Edits to a minibinder against the minor tail protein

The target is the minor tail protein, with the sequence: MPVTYTDAHRNAAAMAIAGLGNRVGLYVGSTRVGTVYADTTWGAAVKITESSVDKAQTTGSKVTISVPGGTLANGSIIDHYGIHNGTTLLRRIPLPQSVVVNDGSQGFDIDVTPVLKFRGE

The starting binder is: SSFKLHNVFAALRTGGNPYSQEELDRIIDENLPEPLQKFAKVLVEENAEYRKDGIIINASYDKETLTLTVTFSKGGRSRTLTFKYEQ

Predicted complex (target, then binder):
């Protein structure tokens, strides 16, 4: 049975935009955290419904970004991740929960499971 | 005629839209097969957000092949979708 073109179109658009880049970096506001990246693998887009709006969502594989000690000052708030093509930022996206750096002299790991939605409200 | 649809799609690239929402919907409805109508309306609706991020949407429709072609691009990379409507 053919699916409706609307669902398939949303899914294809989400995957096309995800295909522009898969490299994840962290941000304090608009400022990139060091030079570290981790590469995600985008999953197949699925239909989701949020506030009565049908959207397509692709979820990237969880990545761990290791931030070396000395990268950030105490009290820095990592509040976004970015999706990049190489070093080119494509989209900067709020983390579900910000991370406060208590002791910036210590290295630490942050896990990110990136999400891309088409109709992205 | 496809002239008005061409203008709708050109507006995705430029951000300028000369049509009211009612006229835009009518142009899409009159010039695309129904499944592609909904997608075209979604592209137009979402375009403002993608333009804020510098992602350019190009779209064209070939009525002889019933094919909508959509390209998303930024920073020298692009991804192209081709949607062929089968009656």

Every structure here is computed, and every binding outcome is judged from those modelled interfaces rather than measured.

1. Q: In the binder's third helix, Lys38 grazes target Thr6 and Glu45 forms a salt bridge with target Arg119. Does K38H/E45D weaken the interaction?
A: Yes, it is predicted to weaken it, so the starting binder remains the working design. The candidate has no reliable placement on the target, leaving its contacts unknown. The shorter aspartate may struggle to reach Arg119, though either edit could be responsible.

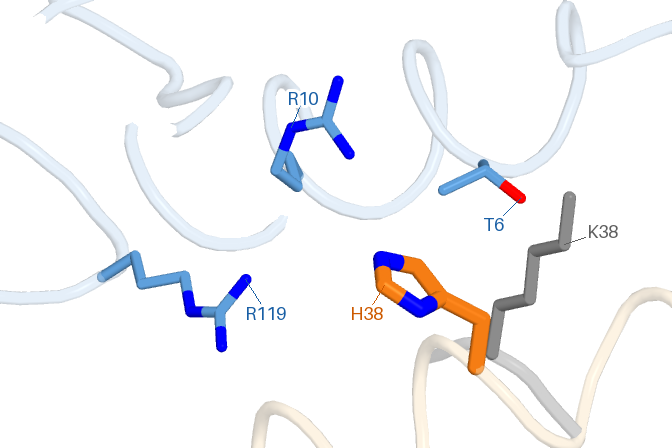
K38H is shown near target Thr6, Arg10 and Arg119, with the old side chain gray, the new one orange and the target's residues blue. Throughout, dashed lines are the polar contacts of just the one model drawn; the text goes by what most predictions agree on, which may be fewer bonds.

2. Q: Binder Lys38 brushes target Thr6, while Leu81, on the binder's third strand, rests against target Ala12, Ala13 and Ala16. What would you expect from K38G/L81R?
A: Expect much weaker binding, and no change to the working design. No bound arrangement is modelled with confidence. Arginine probably brings too much bulk and charge to the alanine patch, and glycine may also loosen the helix.

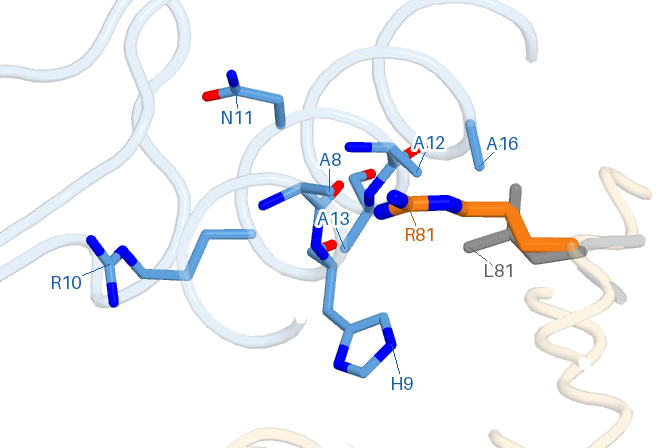
L81R is overlaid on the working design's pose beside target Ala12, Ala13 and Ala16.

3. Q: Phe39, in the binder's third helix, touches target His9, Ala13 and Phe118, and Phe72, on its second strand, touches target Ala13, Ala16 and Ile17. How would you summarise the binding consequence of F39M/F72M?
A: Greatly reduced predicted binding, so both edits are dropped. The candidate's position is uncertain. Methionine is nonpolar but flexible, which suggests that at least one of these sites needs the shape of a rigid ring.

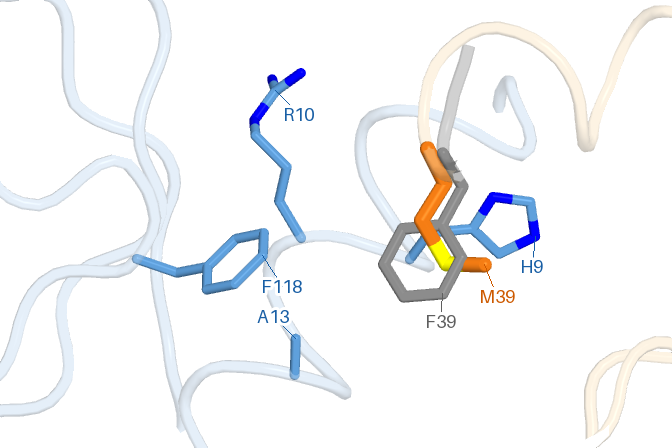
F39M is overlaid on the working design's pose beside target His9, Ala13 and Phe118.

4. Q: Glu46, in the binder's third helix, lies against target Arg119. Does E46S improve recognition of the target?
A: No, predicted recognition worsens sharply, and Glu46 stays. There is no dependable complex to inspect. Serine probably falls short of Arg119, and it removes a negative charge that could attract the arginine even without a salt bridge.

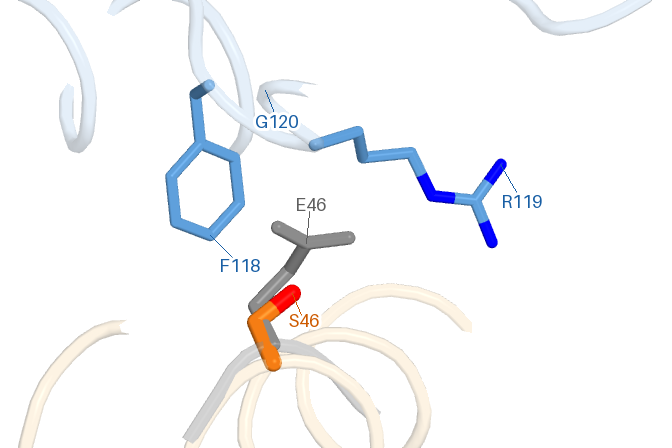
E46S is overlaid on the working design's pose beside target Phe118, Arg119 and Gly120.

5. Q: On the binder's third strand, Arg77 leans on target Leu20, and the backbone of binder Lys84 hydrogen-bonds to target Tyr5. Weaker or stronger: the binder with R77L/K84L?
A: Much weaker in the prediction, and the candidate is set aside. Its placement is unresolved. Leucine could in principle preserve both a nonpolar contact and a backbone bond, so the old contacts do not explain the loss.

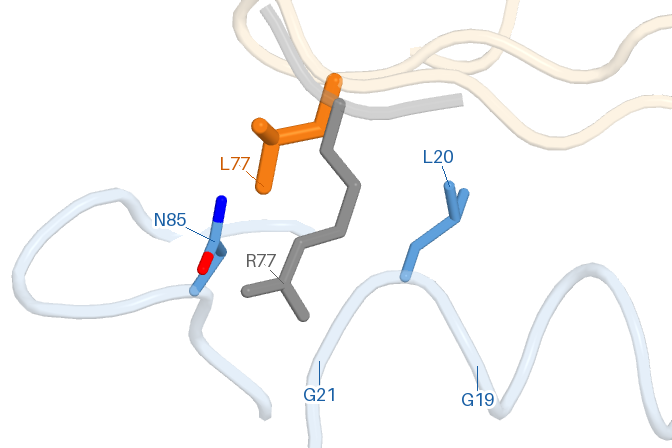
R77L is overlaid on the working design's pose beside target Gly19, Leu20 and Asn85.

6. Q: Binder Phe39 meets His9 and Ala13 on the target's helix and Phe118 on a target strand. Does F39L alone weaken the interaction?
A: Yes, the modelled interaction weakens greatly, so Phe39 stays. No convincing bound position emerges. This single edit shows that a nonpolar side chain is not sufficient here, probably because the broad ring spans the target's helix and strand better than leucine can.

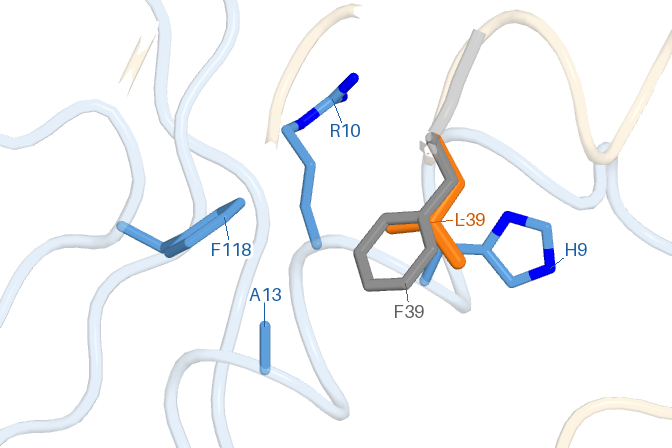
F39L is overlaid on the working design's pose beside target His9, Ala13 and Phe118.

7. Q: Leu43, in the binder's third helix, just reaches target Phe118. Arg79, on the binder's third strand, lies over target Ala16 and Gly19 and hydrogen-bonds to the latter's backbone. What would you expect from L43F/R79D?
A: Expect far weaker binding, with neither edit kept. The new contacts cannot be assigned. Aspartate lacks arginine's reach and hydrogen-bond donors, which may cost the bond to Gly19, while the larger binder Phe43 could cause crowding.

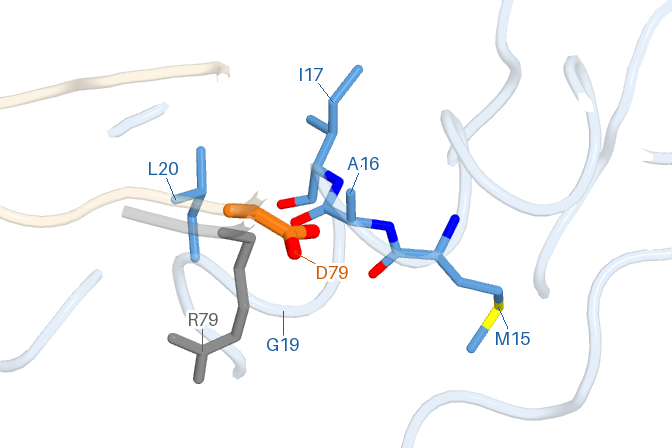
R79D is overlaid on the working design's pose beside target Ala16, Gly19 and Leu20.

8. Q: Binder Phe72 covers target Ala13, Ala16 and Ile17, and Phe83, on the binder's third strand, covers target His9 and Ala12. What is the binding consequence of F72L/F83S, in brief?
A: Sharply reduced binding is predicted, and the working design stands. The candidate finds no clear seat on the target. Removing both rings probably leaves the target's helix poorly covered, although their contributions cannot be separated.

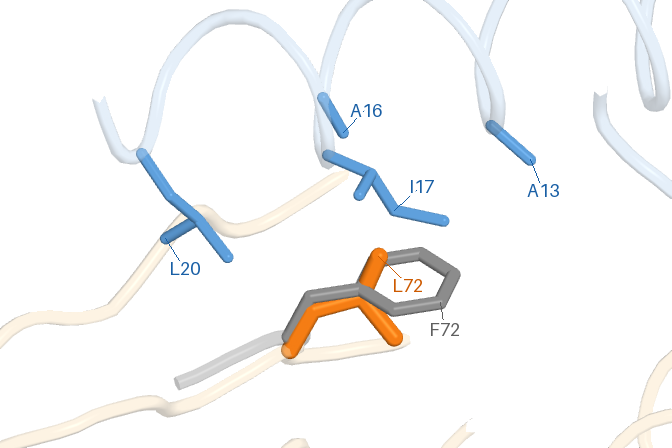
F72L is overlaid on the working design's pose beside target Ala13, Ala16 and Ile17.

9. Q: Binder Leu81 sits against target Ala12, Ala13 and Ala16. Does L81I confer improved recognition?
A: Yes, predicted recognition improves, and L81I enters the working design. Ile81 keeps the contacts with Ala12 and Ala13 but leaves Ala16. Elsewhere, binder Phe72 reaches target Phe118, binder Lys74 gains a hydrogen bond to the backbone of target Leu90, and binder Ile55 loses target Leu20. Isoleucine stays nonpolar and branches near the backbone, a shape that suits strands, so it may steady this strand and adjust how the binder sits.

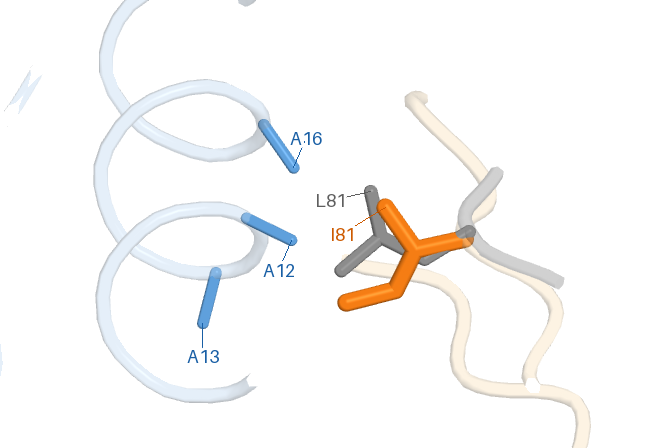
L81I is shown beside target Ala12, Ala13 and Ala16.

10. Q: In the binder's third helix, Leu36 touches target His9. Binder Tyr50, further along, touches target Ile17 and Phe118 and hydrogen-bonds to the backbone of target Lys117. Weaker or stronger: the binder with L36K/Y50H?
A: Far weaker, as computed, so neither edit carries forward. The bound arrangement is unreliable. Both replacements are more polar, and the smaller histidine may lose tyrosine's packing and its reach to the backbone.

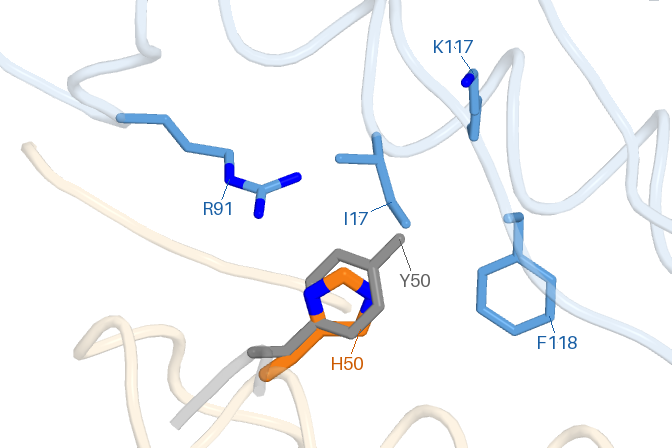
Y50H is overlaid on the working design's pose beside target Ile17, Lys117 and Phe118.

11. Q: Binder Leu36 contacts target His9, and binder Lys38 only skims target Thr6. Does L36F/K38E weaken the interaction?
A: No, the predicted interaction tightens, and both edits join L81I in the working design. Phe36 still meets His9, while Glu38 lies against target Thr4 and Tyr5. Binder Val42 trades contact with target Gly120 for Arg119. A ring may fit the histidine better, and a negative charge may suit the nearby target arginines, but neither edit is tested alone.

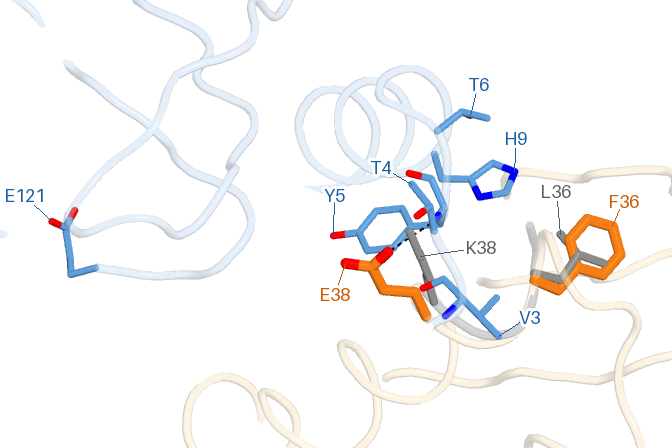
L36F/K38E is shown beside target Thr4, Tyr5, Thr6 and His9.

12. Q: Binder Arg79 runs along target Ala16 and Gly19, hydrogen-bonding to the Gly19 backbone. What would you expect from R79Y?
A: Expect much weaker binding, so Arg79 stays. Tyr79 still touches Ala16 and Gly19, but the hydrogen bond disappears and binder Ile81 loses target Ala13. The likely lesson, consistent with the aspartate candidate, is that this site needs a long, flexible hydrogen-bond donor.

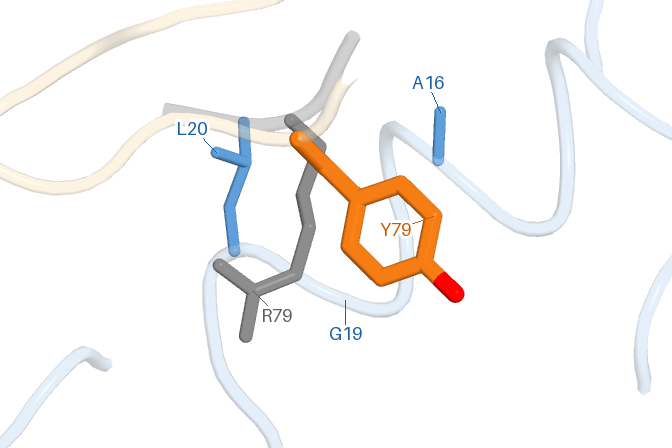
R79Y is shown beside target Ala16, Gly19 and Leu20.

13. Q: Binder Phe36 rests on target His9, and binder Phe72 on target Ala13, Ala16 and Ile17. How would you sum up the effect of F36I/F72I?
A: Greatly reduced binding in the model, and both rings stay. No trustworthy complex results. Isoleucine may be too compact to replace a flat ring. Every candidate lacking Phe72 fares badly, which suggests that it matters, though each carries another edit too.

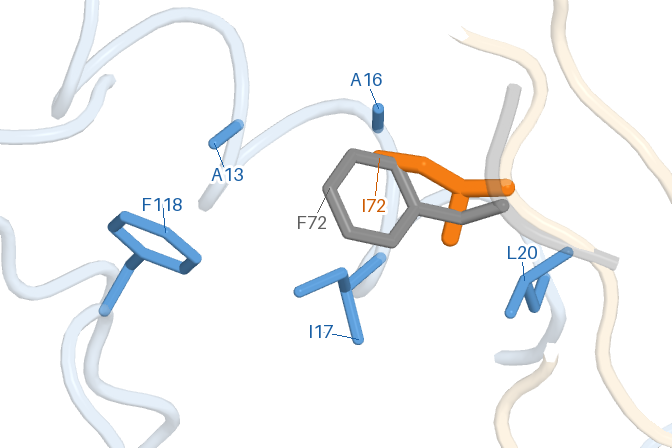
F72I is overlaid on the working design's pose beside target Ala13, Ala16 and Ile17.

14. Q: Binder Glu38 touches target Thr4 and Tyr5, and binder Phe39 now touches target Tyr5, His9, Ala13 and Phe118. Does E38Y/F39L improve recognition?
A: No, predicted recognition worsens greatly, and the working design is unchanged. Tyr38 meets Tyr5 and hydrogen-bonds to target Arg119, but Leu39 retains only Tyr5, and binder Phe36 loses His9. Given the result for F39L alone, the missing ring is the likely cause, and the new bond does not compensate.

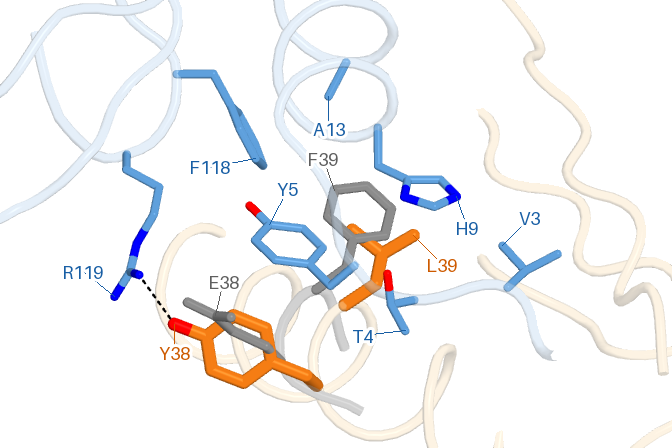
E38Y/F39L is shown beside target Tyr5, His9, Ala13, Phe118 and Arg119.

15. Q: Binder Phe39 nestles among target Tyr5, His9, Ala13 and Phe118. Weaker or stronger: the binder with F39D?
A: Much weaker by prediction, and the edit is dropped. Where this candidate would sit is unclear. Aspartate presumably leaves a gap while putting a charge in largely aromatic and nonpolar surroundings.

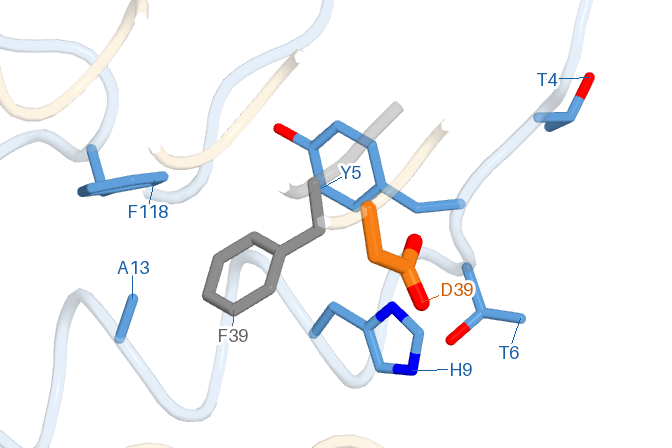
F39D is overlaid on the working design's pose beside target Tyr5, His9, Ala13 and Phe118.

16. Q: Binder Phe39 contacts target Tyr5, His9, Ala13 and Phe118, and binder Val42, a helical turn away, contacts target Tyr5, Phe118 and Arg119. Does F39L/V42D weaken the interaction?
A: Yes, the computed interaction weakens severely, and neither edit is kept. The new contacts are undetermined. F39L is damaging enough alone that this says little about aspartate at position 42.

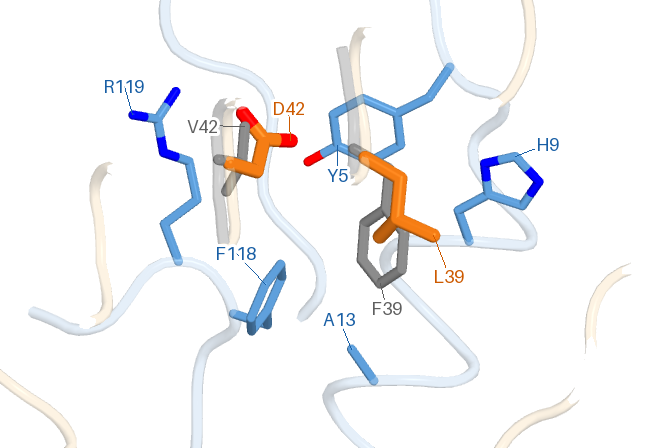
F39L/V42D is overlaid on the working design's pose beside target Tyr5, His9, Phe118 and Arg119.

17. Q: Binder Val42 touches target Tyr5, Phe118 and Arg119. Lys74, on the binder's second strand, lies against target Leu90 and hydrogen-bonds to the target backbone at Leu89 and Leu90. What would you expect from V42E/K74Q?
A: Expect stronger binding, and both edits enter the working design. Glu42 gives up Tyr5 and Phe118 but forms salt bridges with target Arg10 and Arg119, and binder Glu38 also gains one with Arg10. Gln74 keeps its contact and bond with Leu90 and exchanges the Leu89 bond for one to target Arg91, which binder Ile55 stops touching. Better charge pairing is a plausible reason, though the glutamine may also help by removing a positive charge near Arg91.

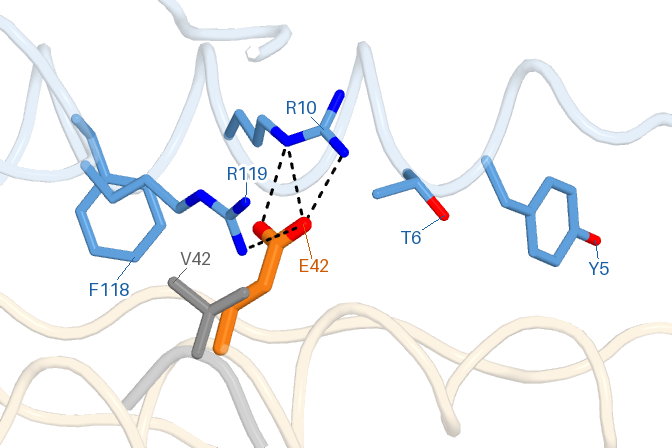
V42E is shown beside target Tyr5, Arg10, Phe118 and Arg119.

The best design carries L36F/K38E/V42E/K74Q/L81I. Its interface is confidently modelled, and it is predicted to bind far better than the starting binder.

Its sequence is: SSFKLHNVFAALRTGGNPYSQEELDRIIDENLPEPFQEFAKELVEENAEYRKDGIIINASYDKETLTLTVTFSQGGRSRTITFKYEQ

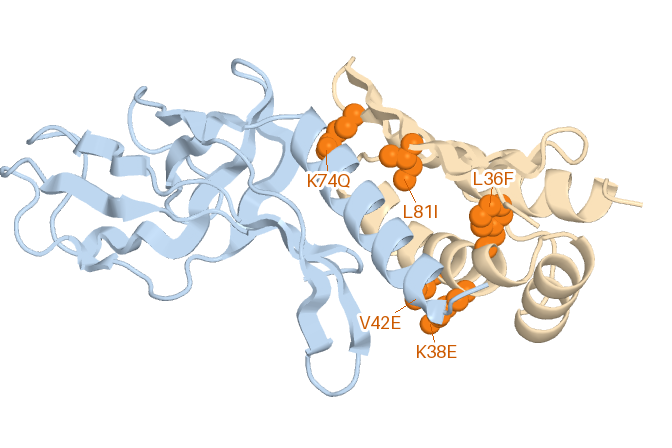
The whole final complex shows the target in pale blue and the binder in pale orange, with side chains that differ from the start as orange spheres.

For this target, the predictions favor a closely fitted nonpolar core over its alanine-rich helix and neighbouring Phe118. Binder Phe39 has the clearest need for a ring. Candidates with paired edits also support keeping binder Tyr50, Phe72 and Phe83, with Phe36 against target His9. At binder position 81, isoleucine is preferred to leucine.

Around that core, the predictions favor glutamates at binder positions 38, 42, 45 and 46, facing target Arg10 and Arg119, although only Glu46 is tested alone. Long hydrogen-bond donors suit the other edge, where binder Gln74, Arg77 and Arg79 reach the target backbone at Leu90, Leu20 and Gly19 respectively, with the firmest evidence for Arg79. The predictions argue against shrinking the core rings, putting charge on the alanine patch, shortening the glutamates and replacing the arginines that bond to the target's backbone.